Q: The target is a bacterial class II aldolase/adducin N-terminal domain-containing protein.

Target sequence: MLARQTQLRQDIVHVGHLLHQRHLVAATDGNISARLTDDRLLITPSGLNKGFLQESDILTVDLNGKVIQGEGRPSSEIQMHLTAYCQRPDIGAVVHAHPPLATACSIAGVSLESGVLPEVIITLGAIPTAPYATPGTAAVSQSIQELIRYYDAIILAQHGGLTVGRNLTEAYNRMEKLEHAALIMVTARQLGRLQPLPAAEVEKLTRLGIEHGCRPPEARNLLK

Starting nanobody, numbered sequentially along its chain: QVQLQESGGGLVQPGGSLRLSCAASGFTFSVHIMYWVRQAPEKGLEWVSTISPNGSLRYYKDSVKGRFTVSRDNAKNTLYLQMNSLKPEDAAQYYCAKMNAEDGRYSPDGDLTLYRGQGTQVTVSS

All structures and binding changes here are computed predictions, not laboratory measurements.

Is Val31Ser in the binder good or bad for binding?

A: Good, by a large predicted margin. In CDR1, valine only rests against the target's Asp39, while serine keeps that contact and adds a hydrogen bond. A small hydroxyl probably suits this carboxylate better than a hydrocarbon does. Ser31 is carried forward.

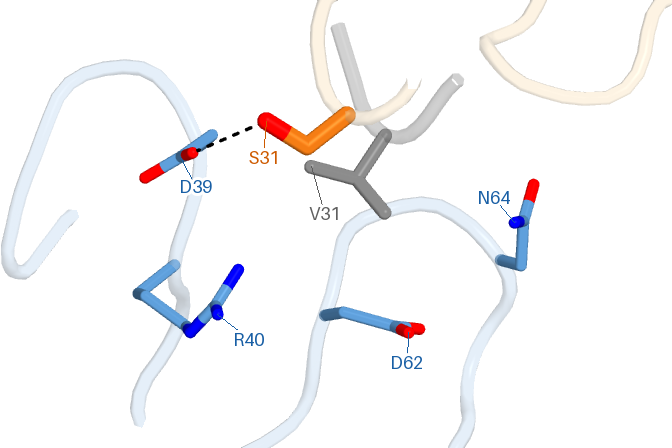
Val31Ser near target Asp39 and Arg40, with the old side chain gray, the new one orange and target residues blue. Throughout, dashed lines are the polar contacts of just the one model drawn; only those that persist from model to model count as bonds in the text.

Q: Is Ser31Arg + Met99Asp deleterious to binding?

A: Yes, it is predicted to be strongly deleterious. Beforehand, Ser31 hydrogen-bonds to target Asp39, and Met99 in CDR3 lies against target Arg35 and Asp38. The variant cannot be placed reliably on the target, so there are no new contacts to explain the loss.

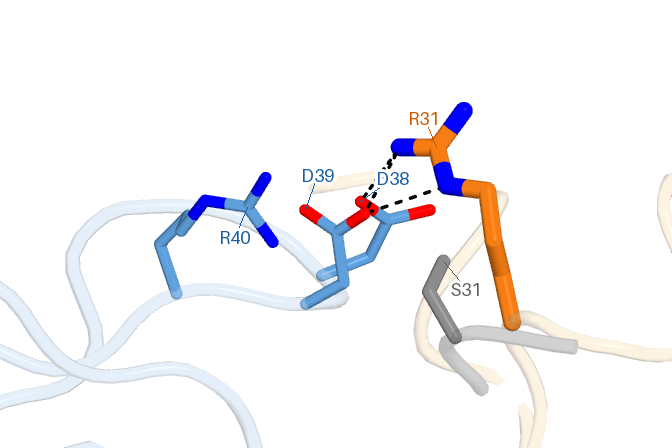
Ser31Arg with target Asp38, Asp39 and Arg40.

Q: Does Asp103Ile + Thr113Ser tend to improve or spoil binding?

A: It seems to do neither in the prediction, and is not kept. In CDR3, Asp103 has no stable contact, and isoleucine only grazes target Arg4, Arg35, Thr37 and Asp38. Ser113 gives up threonine's hydrogen bond to the target's Pro89 backbone and its contact with Asp90, apparently at little net cost.

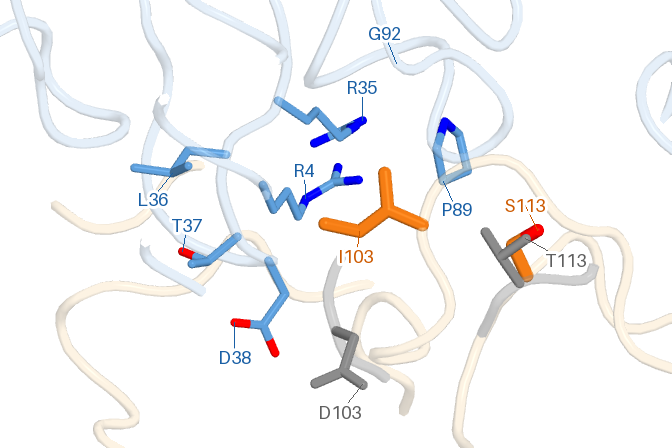
Asp103Ile + Thr113Ser near target Arg4, Arg35, Asp38 and Pro89, with the old binder laid onto the new pose.

Q: Does His32Ser + Pro108Gly give the target a stronger partner than the best design so far?

A: No, a much weaker one is predicted. His32 in CDR1 hydrogen-bonds to target Asp38 and touches Asp39; serine seems too short to reach either, and neighbouring binder Ser31 also loses its hydrogen bond. In CDR3, Gly108 trades proline's contact with target Arg166 for a faint one with Asn167. The CDR1 losses are a plausible cause, though the mutations are not separated.

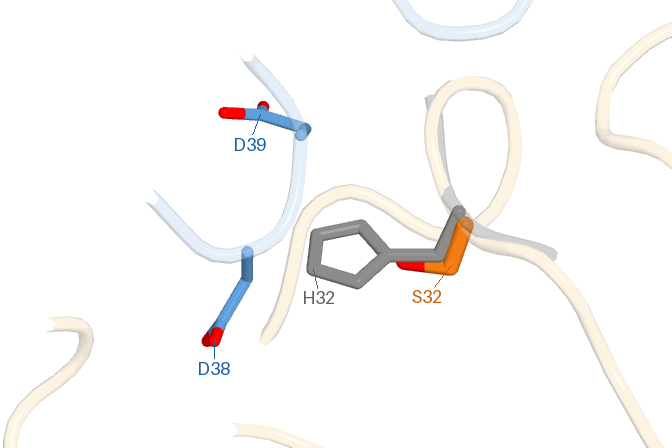
His32Ser with target Asp38 and Asp39.

Q: Does Ser31Asp + Ile33Leu compromise binding?

A: Yes, it severely compromises modelled binding. Asp31 replaces a hydrogen bond to target Asp39 with a nearby like charge, which probably repels. Leu33, also in CDR1, meets target Leu63 and Cys86 as isoleucine does, but binder Tyr35 loses its hydrogen bond to the Cys86 backbone. Either mutation could contribute.

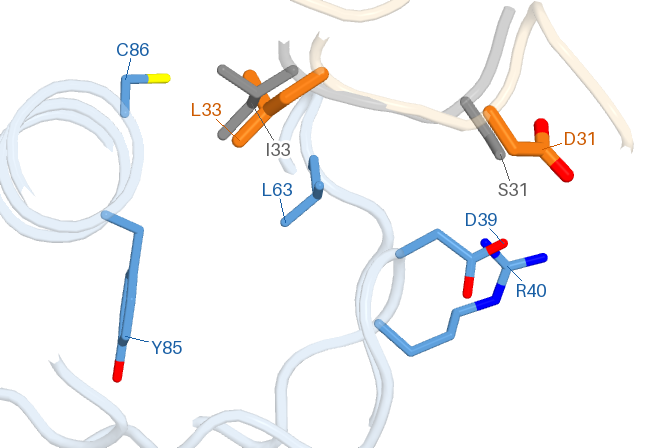
Ser31Asp + Ile33Leu with target Asp39, Leu63 and Cys86.

Q: Good or bad for binding: Met99Glu?

A: Bad, with a large predicted loss. Glutamate forms a salt bridge with target Arg35 but gives up methionine's packing against Arg35 and Asp38. The bridge probably cannot repay the cost of taking a charge out of water and placing it near acidic Asp38.

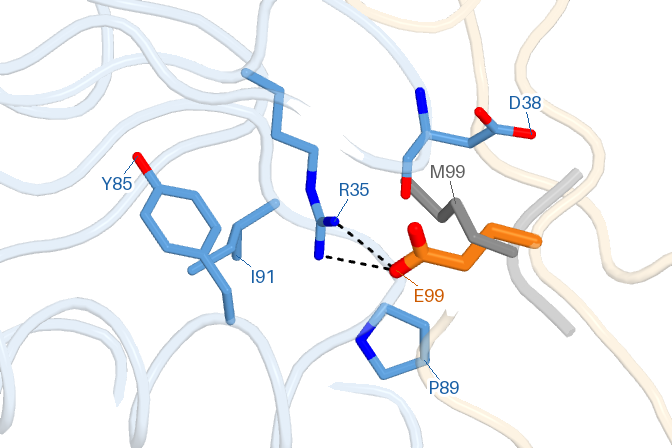
Met99Glu with target Arg35, Asp38 and Pro89.

Q: Is His32Arg + Pro53Val deleterious?

A: Yes, computed binding is far worse. Arg32 makes a salt bridge with target Asp38 but lacks histidine's contact with Asp39. In CDR2, Val53 keeps proline's contact with target Leu63 but not Asn64. The binder shifts, and its Ser31 and Asn54 lose hydrogen bonds, which may outweigh the new charge pair.

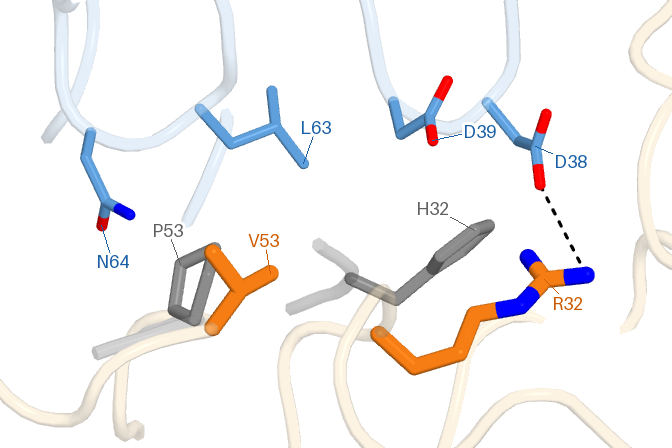
His32Arg + Pro53Val with target Asp38, Asp39, Leu63 and Asn64.

Q: Does Met99Val + Pro108Tyr improve or spoil binding?

A: It is predicted to improve it, and both mutations are carried forward. Val99 stays nonpolar, touching target Arg35 and Pro89 where methionine touches Arg35 and Asp38. Position 108 moves from target Arg166 to Arg4 and Gln7. The pose changes too, bringing binder Leu112 against target Asp90 and Ile91. CDR3 may fit better overall, but neither mutation can take sole credit.

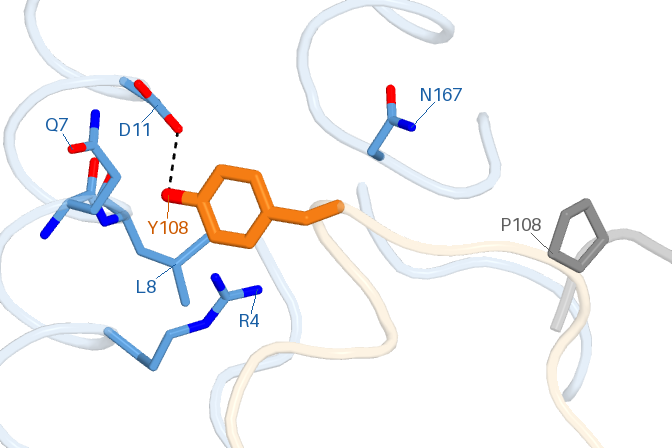
Pro108Tyr near target Arg4 and Gln7, with the old binder laid onto the new pose.

Q: Does Asp103Ile alone make a stronger partner?

A: No, an equivalent one is expected. Neither side chain holds a lasting contact with the target, which may be why removing the charge matters so little. Asp103 stays.

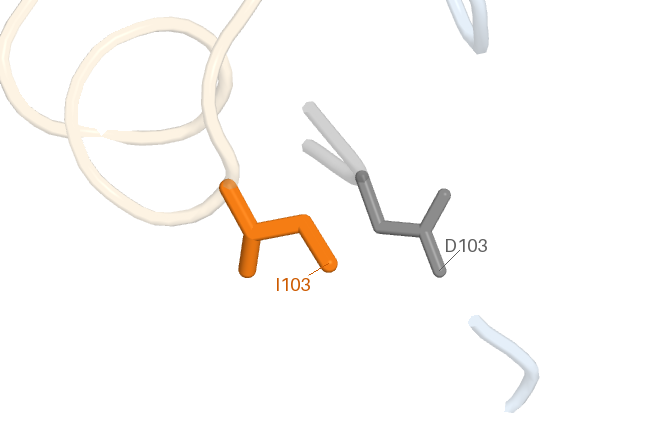
Asp103Ile, with the old binder laid onto the new pose and no target residue close enough to draw.

Q: Does Asp103Gly + Tyr108Gly compromise binding relative to the best design so far?

A: No, it matches it in the prediction, and is not adopted. Position 103 remains out of steady contact. Gly108 loses tyrosine's packing against target Arg4 and Gln7 and merely brushes Arg166 and Asn167, suggesting that the aromatic ring is not essential.

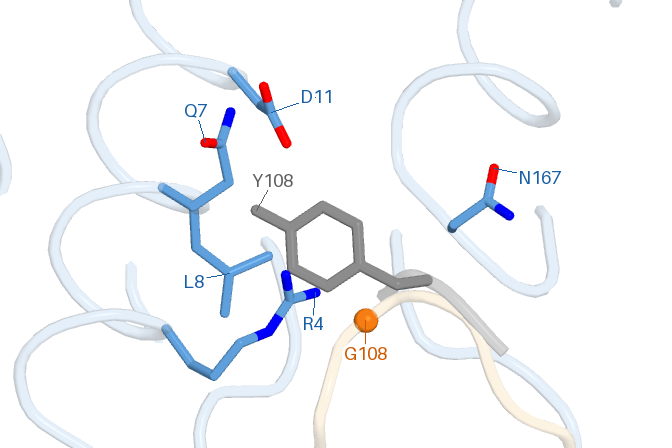
Tyr108Gly with target Arg4, Gln7 and Asn167.

Q: Is Pro53Gln good or bad for binding?

A: Bad: predicted binding falls sharply. Proline nestles against target Leu63 and Asn64. Glutamine hydrogen-bonds to Asn64 and the Leu63 backbone, but binder Asn54 loses its own hydrogen bonds to Asn64. Proline's rigid ring probably shapes CDR2 so that its neighbour can make them.

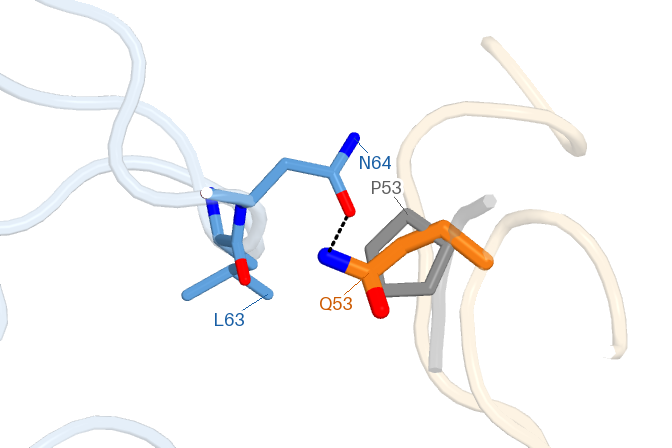
Pro53Gln with target Leu63 and Asn64.

Q: Is Ile33Leu + Tyr59Thr deleterious?

A: Yes, heavily so in the prediction. Tyr59 in CDR2 spans target Cys86, Gln87 and Gln145; the smaller threonine hydrogen-bonds to Gln87 but no longer reaches Cys86. Leu33 retains isoleucine's partners, target Leu63 and Cys86. Losing the ring may matter, yet both variants containing Ile33Leu fare badly, so its altered branching may also be a cost.

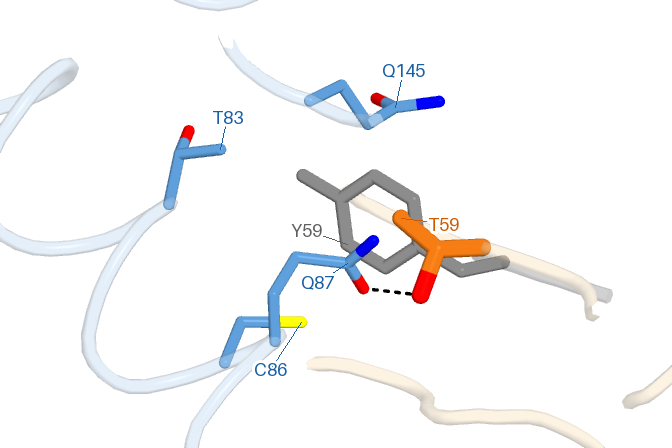
Tyr59Thr with target Thr83, Cys86, Gln87 and Gln145.

Q: Does Asn54His + Asp103Val tend to improve or spoil binding?

A: It tends to spoil modelled binding. His54 still hydrogen-bonds to target Asn64, but the additional backbone hydrogen bond seen with asparagine disappears. Val103 just skims target Leu36, where aspartate has no stable contact. Since position 103 tolerates other changes, the CDR2 mutation is the likelier cause, though it is not isolated.

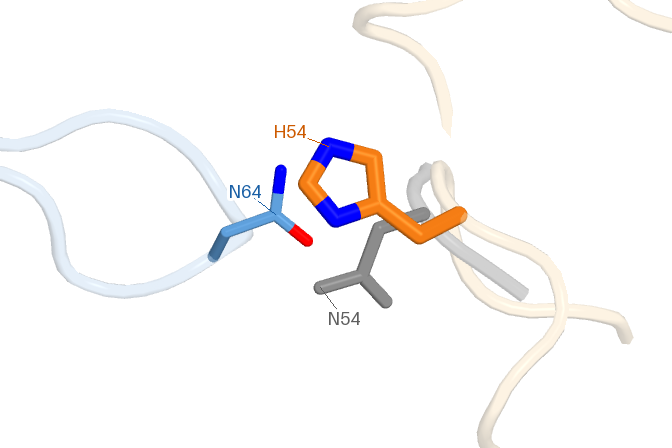
Asn54His with target Asn64.

Q: Does Asp103Ile + Gly110Leu give the target a stronger partner?

A: Yes, a stronger one is predicted, and both mutations are kept. In CDR3, Gly110 hardly reaches target Arg166, whereas leucine lies against Arg4 and Arg35, perhaps using their hydrocarbon stems. Previously unengaged, position 103 now meets target Met1 and Arg4. The pose shifts, adding hydrogen bonds from binder Tyr59, Tyr108 and Asp109 to target Thr83, Arg4 and Asn167, respectively. Asp103Ile alone is neutral, which points to Leu110, by itself or together with Ile103.

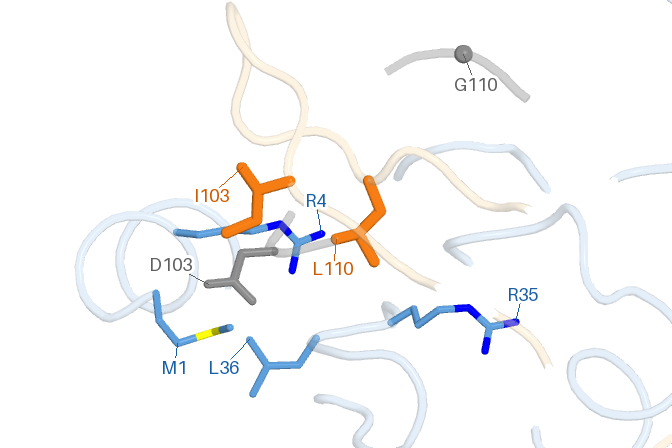
Asp103Ile + Gly110Leu near target Met1, Arg4 and Arg35, with the old binder laid onto the new pose.

Q: Does Thr113Ser compromise binding?

A: No, its computed binding matches the best design so far. Threonine in CDR3 only brushes target Lys224, and serine sits against it more fully without evident benefit. Either small hydroxyl side chain seems acceptable, and Thr113 stays.

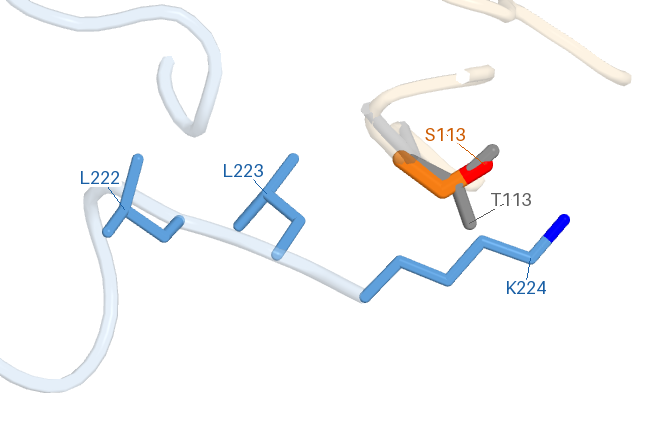
Thr113Ser with target Leu222, Leu223 and Lys224.

Q: Which design ranks highest overall?

A: The one carrying Val31Ser + Met99Val + Asp103Ile + Pro108Tyr + Gly110Leu. It is predicted to bind far better than the start, with a confidently modelled interface.

Its sequence: QVQLQESGGGLVQPGGSLRLSCAASGFTFSSHIMYWVRQAPEKGLEWVSTISPNGSLRYYKDSVKGRFTVSRDNAKNTLYLQMNSLKPEDAAQYYCAKVNAEIGRYSYDLDLTLYRGQGTQVTVSS

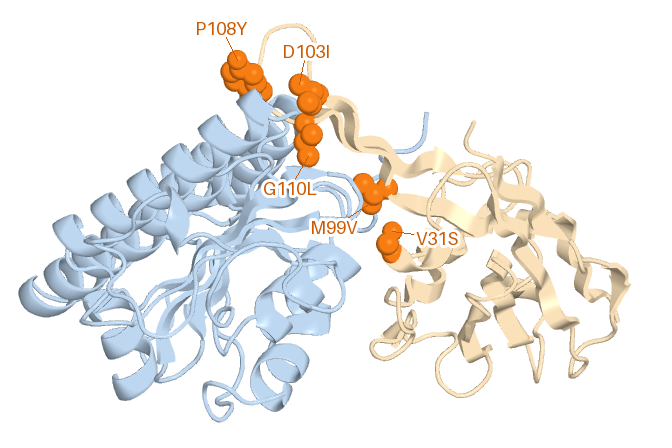
The final complex, with the target pale blue, the binder pale orange and side chains that differ from the start as orange spheres.

Q: What does this target want from a binder?

A: In CDR1, the predictions favor the hydrogen-bond donors Ser31 and His32 facing target Asp39 and Asp38, with Ile33 against target Leu63 and Cys86. In CDR2, they favor rigid Pro53 and hydrogen-bonding Asn54 at target Asn64, and the broad ring of Tyr59 across target Thr83, Cys86 and Gln87. In CDR3, they favor nonpolar side chains: Val99 against target Pro89, and Leu110 against target Arg4 and Arg35. Binder positions 103, 108 and 113 appear more tolerant.

They argue against an acid at binder position 99 and against replacing Pro53. Paired mutations also cast doubt on a charge at 31 and on changing His32, Ile33, Asn54 or Tyr59. A new salt bridge or hydrogen bond is not favored here when it comes at the expense of existing packing or a neighbour's hydrogen bonds.